# Substitutions in a minibinder against a GYD domain protein

The target was a GYD domain protein from Rhodobacterales.

Target sequence: MKITALVTAFSILATTAHAEETTRYMLEGIAEPSTWGAVLANPQDRGANAEALMNAAGCELIDYYFGMFNYKSYVVIQCPKSVDISPIQIIMFGAGTVDTATATPIVTTAEMVDVAKAAQKISGAYGGPSE

Starting binder sequence: SKEGMIAALEQSARNMREHIARLKREARENERTGLATDAENERLRQRIQRAEDMLALAERVIGRLKAS

All structures and changes in binding described here were predicted, and none was measured.

## 1. Leu57Trp and Val61Phe

Leu57 and Val61, a turn apart on the binder's second helix, both rested against target Ile90. With aromatic residues at both positions, predicted affinity decreased, and the starting design remained the current lead. The mutant could not be placed reliably on the target. Two large rings so close together may have crowded Ile90, but their separate effects were not resolved.

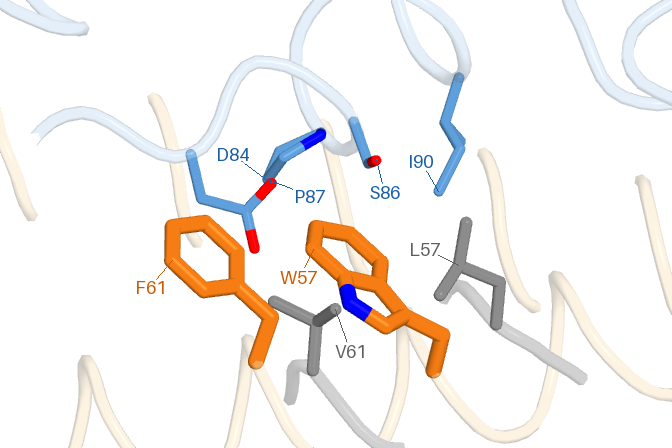
Leu57Trp and Val61Phe near target Asp84, Ser86, Pro87 and Ile90, with old side chains in gray, new ones in orange and target residues in blue. Each close-up shows one of several predicted models, with close polar atoms joined by dashes; a bond that most other predictions lack is treated as absent in the text.

## 2. Met5Gln and Arg47Lys

Met5, on the binder's first helix, lay against target Pro87, while Arg47 on the second formed a salt bridge with target Glu32. The double mutant was predicted to bind worse and was dropped. Its binding geometry was uncertain. Polar glutamine may have suited the proline ring poorly, or lysine may have kept arginine's charge without matching its reach.

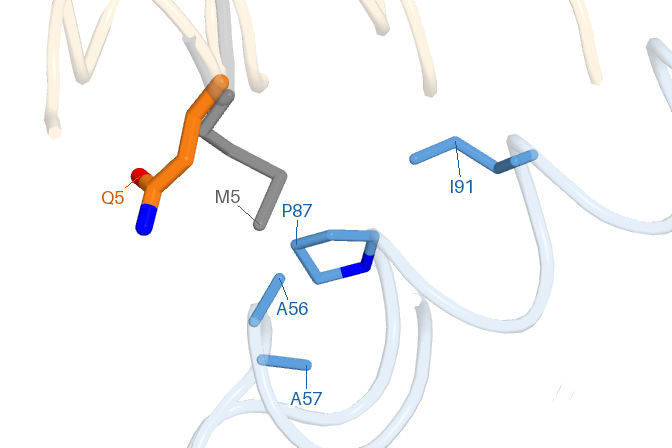
Met5Gln, overlaid on the earlier design's pose, near target Ala56, Ala57, Pro87 and Ile91.

## 3. Met54Gln

Binder Met54, in the second helix, touched target Ile90 and Phe93. Glutamine there was expected to hurt binding, so methionine stayed. No dependable complex emerged. Because the two side chains are similar in length, the likely cost was putting a polar amide against a hydrophobic patch.

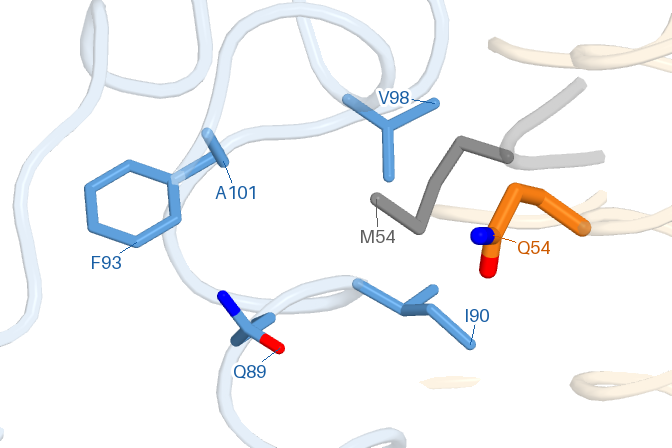
Met54Gln among target Gln89, Ile90, Phe93, Val98 and Ala101.

## 4. Arg50Tyr

Arg50 on the binder's second helix formed a salt bridge with target Asp99. Predicted affinity increased greatly with tyrosine, and this mutant became the current lead.

Tyr50 lay against target Phe93, Asp99, Thr100 and Ala101 and hydrogen-bonded to the Ala101 backbone. Elsewhere, binder Arg43 gained a hydrogen bond to target Thr100 and binder Leu57 reached target Ser86, while binder Met16 lost target Gly94. A ring that both covered surface and anchored its hydroxyl probably offered more than a flexible charge pair competing with water.

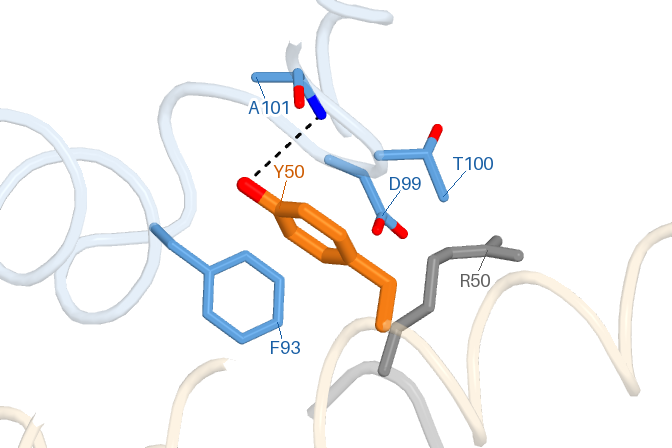
Arg50Tyr with target Phe93, Asp99, Thr100 and Ala101.

## 5. Met54Leu and Leu57Val

In the current lead, Met54 contacted target Gln89, Ile90 and Phe93, and Leu57 contacted target Ser86 and Ile90. The mutant was far less likely to bind, by the model, and was set aside. It had no trustworthy placement. Both replacements were hydrophobic but shorter, so they may have failed to reach across to the target helix.

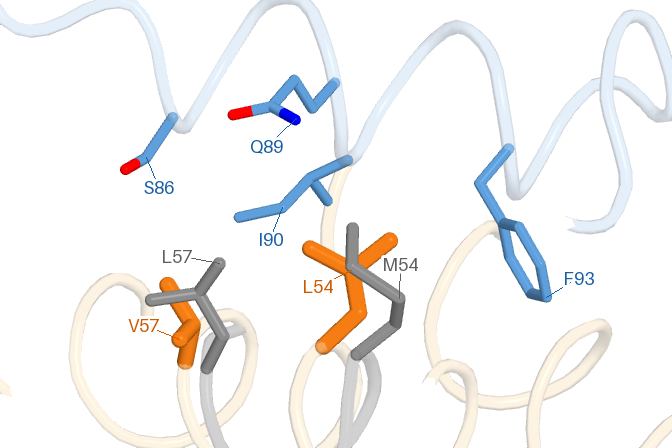
Met54Leu and Leu57Val facing target Ser86, Gln89, Ile90 and Phe93.

## 6. Ser12Asp

Ser12, a small residue on the binder's first helix, sat against target Ile90. The aspartate mutant badly underperformed the current lead in silico and was not kept. Its contacts could not be assigned with confidence. A carboxylate pressed against isoleucine would presumably lose its surrounding water without gaining a partner.

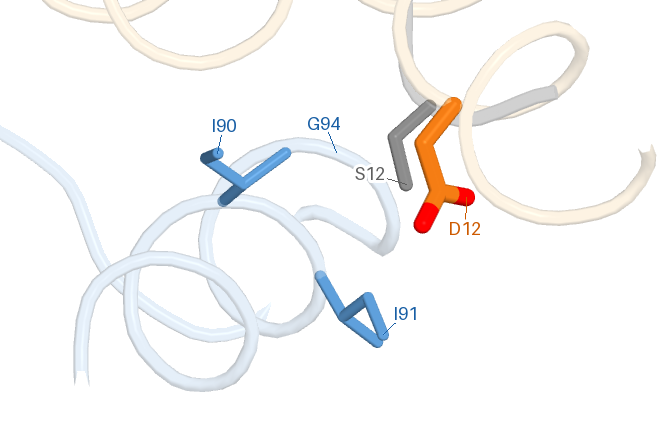
Ser12Asp, overlaid on the earlier design's pose, beside target Ile90, Ile91 and Gly94.

## 7. Met16Ile

Binder Met16 reached from the first helix to target Ile90 and Phe93. With isoleucine, the design was predicted to bind better and became the current lead.

Ile16 touched target Phe93 and Gly94 but not Ile90. Binder Arg43 lost its hydrogen bond to target Thr100, and binder Tyr50 lost its packing against target Asp99 and Ala101. A compact, less flexible side chain may have fitted well beside the glycine, though the contacts alone did not explain the gain.

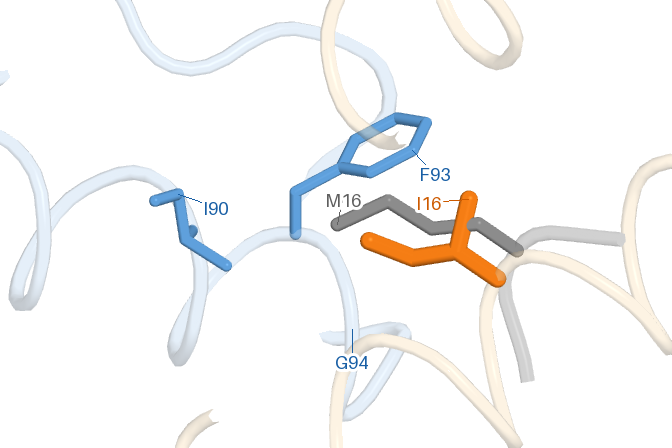
Met16Ile with target Ile90, Phe93 and Gly94.

## 8. Arg64Lys

Near the end of the binder's second helix, Arg64 paired with target Asp84. Lysine left predicted affinity essentially unchanged, and the current lead stood. Lys64 made no lasting target contact, and binder Arg47 also lost a salt bridge to target Asp99. These charge pairs apparently contributed little in this design.

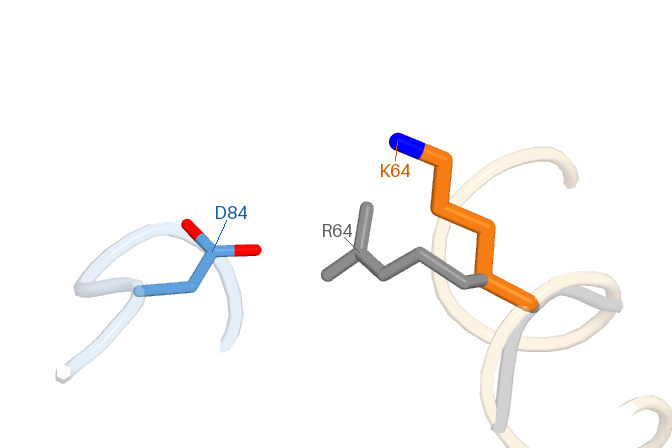
Arg64Lys near target Asp84.

## 9. Met54Lys and Arg64Tyr

Binder Met54 lay over target Gln89, Ile90 and Phe93, and binder Arg64 held its salt bridge to target Asp84. Together, the substitutions were expected to hurt binding severely, and neither was retained. No reliable bound arrangement was found. A lysine charge in the hydrophobic patch was a plausible cause, in line with Met54Gln, although the tyrosine could have contributed.

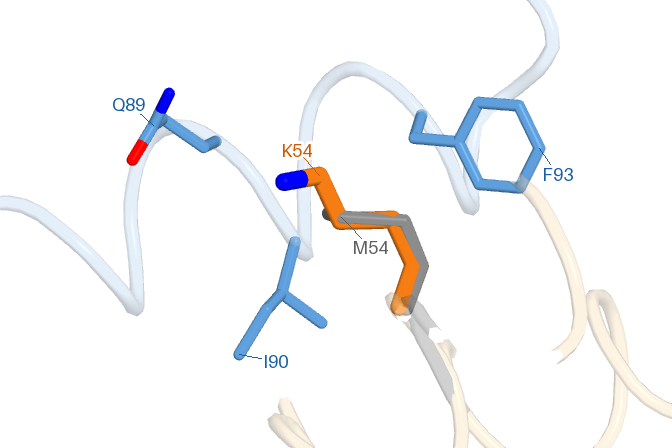
Met54Lys beside target Gln89, Ile90 and Phe93.

## 10. Ala51Phe

The methyl group of Ala51, on the binder's second helix, met target Phe93. Predicted affinity decreased sharply with phenylalanine, so alanine was kept. The mutant's position on the target was unresolved. Where a methyl group already reached the target, there was probably no room for a ring.

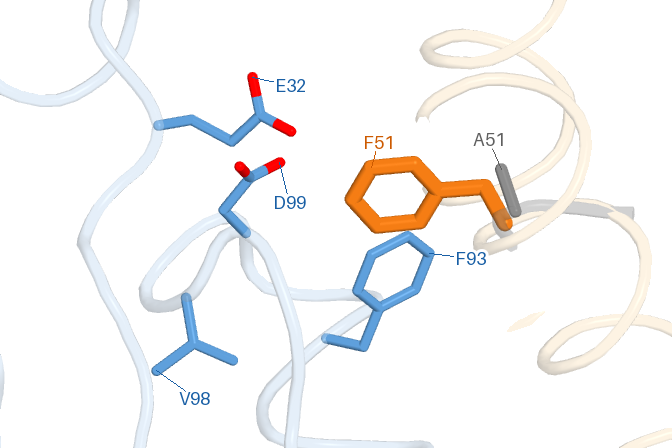
Ala51Phe, overlaid on the earlier design's pose, with target Glu32, Phe93, Val98 and Asp99.

## 11. His19Lys and Met54Phe

His19, on the binder's first helix, touched target Glu32 and Phe93 and hydrogen-bonded to the former. Binder Met54 contacted target Gln89, Ile90 and Phe93. This mutant outperformed the current lead in silico and replaced it.

Lys19 formed salt bridges with target Glu32 and Asp99, hydrogen-bonded to the target's Val98 backbone and stayed against Phe93. Binder Arg47 gave up its bridge to target Glu32. Phe54 kept methionine's contacts and added target Ala101. Either a positive charge between the acidic loops or broader hydrophobic coverage could have accounted for the gain.

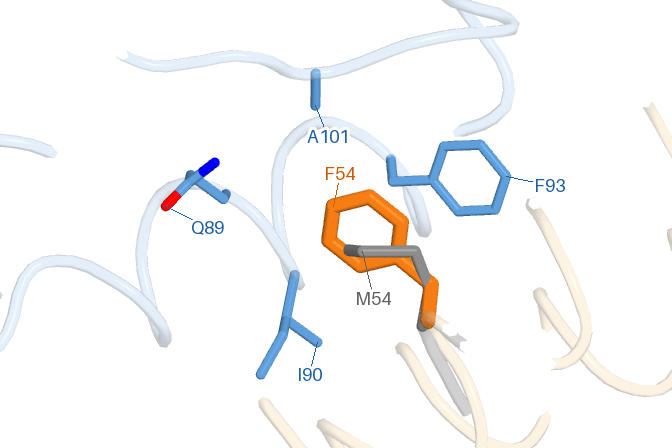
Met54Phe with target Gln89, Ile90, Phe93 and Ala101.

## 12. Phe54Thr and Leu57Ile

Binder Phe54 spanned target Gln89, Ile90, Phe93 and Ala101, while binder Leu57 met target Ser86 and Ile90. The mutant was predicted to bind worse and was discarded.

Thr54 retained only target Ile90 and Phe93, and Ile57 merely grazed leucine's former partners. Binder Lys19 moved its backbone hydrogen bond from target Val98 to Phe93, and both it and binder Arg47 lost salt bridges to target Asp99. The two beta-branched residues probably filled this part of the interface less completely.

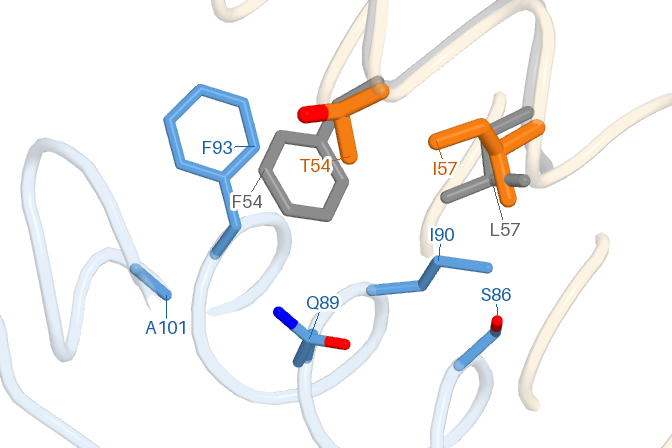
Phe54Thr and Leu57Ile opposite target Ser86, Gln89, Ile90, Phe93 and Ala101.

## 13. Leu57Trp and Leu65Met

Binder Leu57 rested on target Ser86 and Ile90, whereas Leu65, farther along the same binder helix, had no persistent target contact. The pair of substitutions was expected to help binding, and both entered the current lead.

Trp57 covered target Ser86, Gln89 and Ile90, while Met65 only brushed target Pro87. Binder Arg47 and Val61 gained contacts with target Pro33 and Ser86, respectively, and binder Arg64 lost its bridge to target Asp84. The broad indole may have improved packing, but its effect was not isolated. Its presence here suggested that mutant 1 had suffered from Val61Phe or from the different surrounding residues.

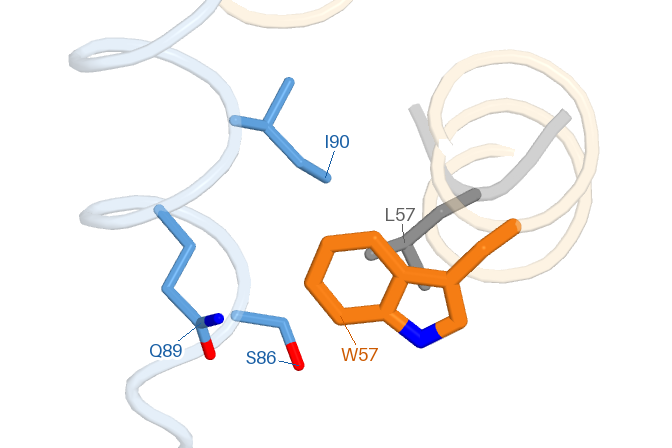
Leu57Trp with target Ser86, Gln89 and Ile90.

## 14. Met5Gln and Arg47Trp

Binder Met5 touched target Pro87. Binder Arg47 lay against target Pro33 and Asp99, forming a salt bridge with the latter. By the model, the mutant was much less likely to bind, and the current lead was unchanged.

Gln5 scarcely reached target Pro87. Trp47 contacted target Glu32 and Asp99 and hydrogen-bonded to the Asp99 backbone. Binder Lys19 gained a hydrogen bond to the target's Phe93 backbone but lost its bridge to Asp99, a residue that binder Tyr50 also stopped touching. Less charge pairing at the loops and poorer cover of the proline may both have mattered.

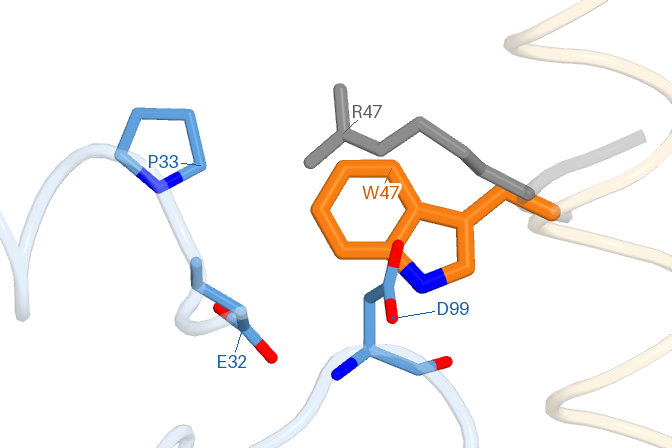
Arg47Trp near target Glu32, Pro33 and Asp99.

## 15. Ile16Leu and Ala51Thr

Binder Ile16 and Ala51 both contacted target Phe93, and Ile16 also met target Gly94. A large decrease in predicted affinity followed, and neither substitution was carried forward.

Leu16 kept the same partners, but Thr51 made only faint contact with target Phe93. Binder Lys19, Arg47 and Tyr50 lost packing against target Phe93, Pro33 and Asp99, respectively. As with Ala51Phe, extra bulk at position 51 may have disturbed a close fit, though leucine's different shape could not be excluded.

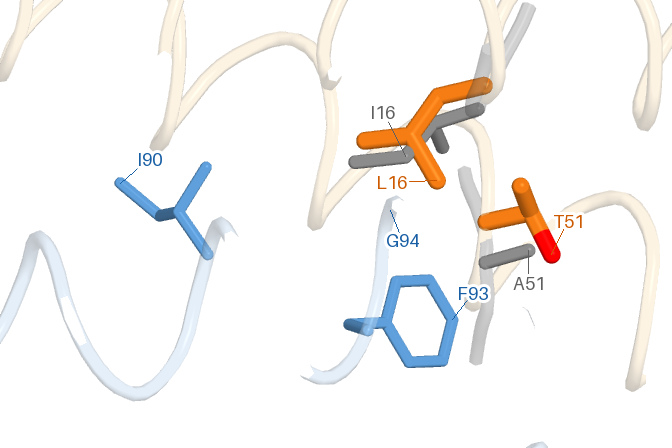
Ile16Leu and Ala51Thr around target Ile90, Phe93 and Gly94.

## 16. Ser12Pro

Binder Ser12 still sat against target Ile90. The proline mutant was predicted to bind about as well as the current lead, which was retained. Pro12 touched target Ile90 and Ile91, and binder Met65 settled against target Pro87. The added nonpolar contact may have been offset by proline's tendency to strain a helix.

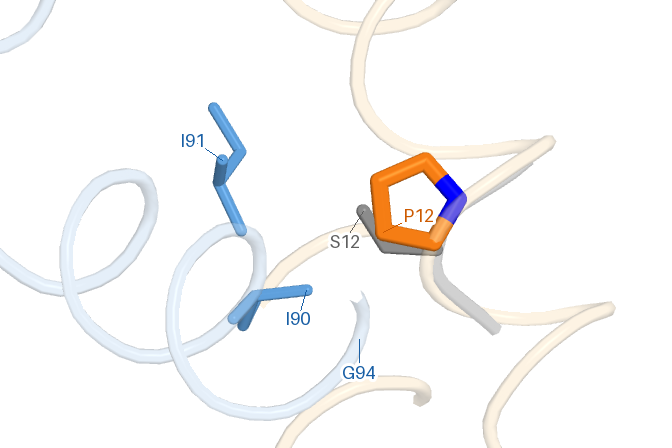
Ser12Pro beside target Ile90, Ile91 and Gly94.

## 17. Phe54Glu

The ring of binder Phe54 covered target Gln89, Ile90, Phe93 and Ala101. With glutamate, the design underperformed in silico by a wide margin and was rejected. Glu54 kept only target Phe93, and binder Ser12, Arg47 and Val61 lost contact with target Ile90, Pro33 and Ser86, respectively. Replacing a central hydrophobic group with a charge appeared to loosen the interface well beyond that position.

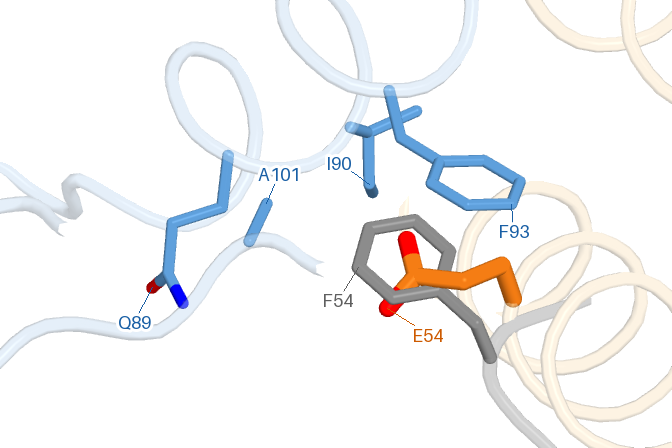
Phe54Glu with target Gln89, Ile90, Phe93 and Ala101.

## The final design and what the predictions favored

The best design was mutant 13, which carried Met16Ile, His19Lys, Arg50Tyr, Met54Phe, Leu57Trp and Leu65Met. It was predicted to bind far better than the starting design, and its interface was modelled with confidence.

Final binder sequence: SKEGMIAALEQSARNIREKIARLKREARENERTGLATDAENERLRQRIQYAEDFLAWAERVIGRMKAS

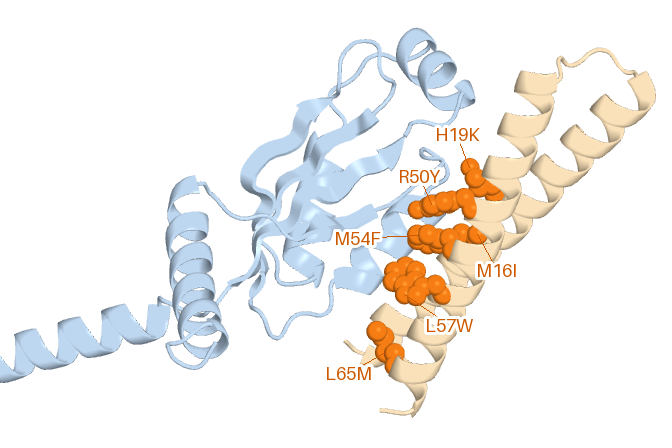
The final complex, with the target in pale blue, the binder in pale orange and side chains that differ from the start as orange spheres.

The predictions favored a largely hydrophobic binder face over the target helix bearing Pro87, Ile90 and Phe93. Binder Met5, Leu9 and Ile16 supplied it from the first helix, with Asn15 hydrogen-bonding to the target's Gly94 backbone. The second helix contributed broad rings at Phe54 and Trp57, alongside the smaller Ala51, Ala58 and Val61.

At the target's loops, the predictions favored tyrosine at binder position 50, which combined ring packing with a hydrogen bond to the target's Ala101 backbone. The best design also placed the positive charges of Lys19, Arg43 and Arg47 at the acidic patch formed by target Glu32 and Asp99. Only Arg50Tyr and Met16Ile were predicted to help as single substitutions; the other gains came in pairs.

The predictions disfavored polar or charged residues at binder position 54, aspartate at 12 and added bulk at 51. On the less certain evidence of double mutants, they also disfavored glutamine at 5, replacement of Arg47, beta-branched residues at 57 and phenylalanine at 61 beside Trp57.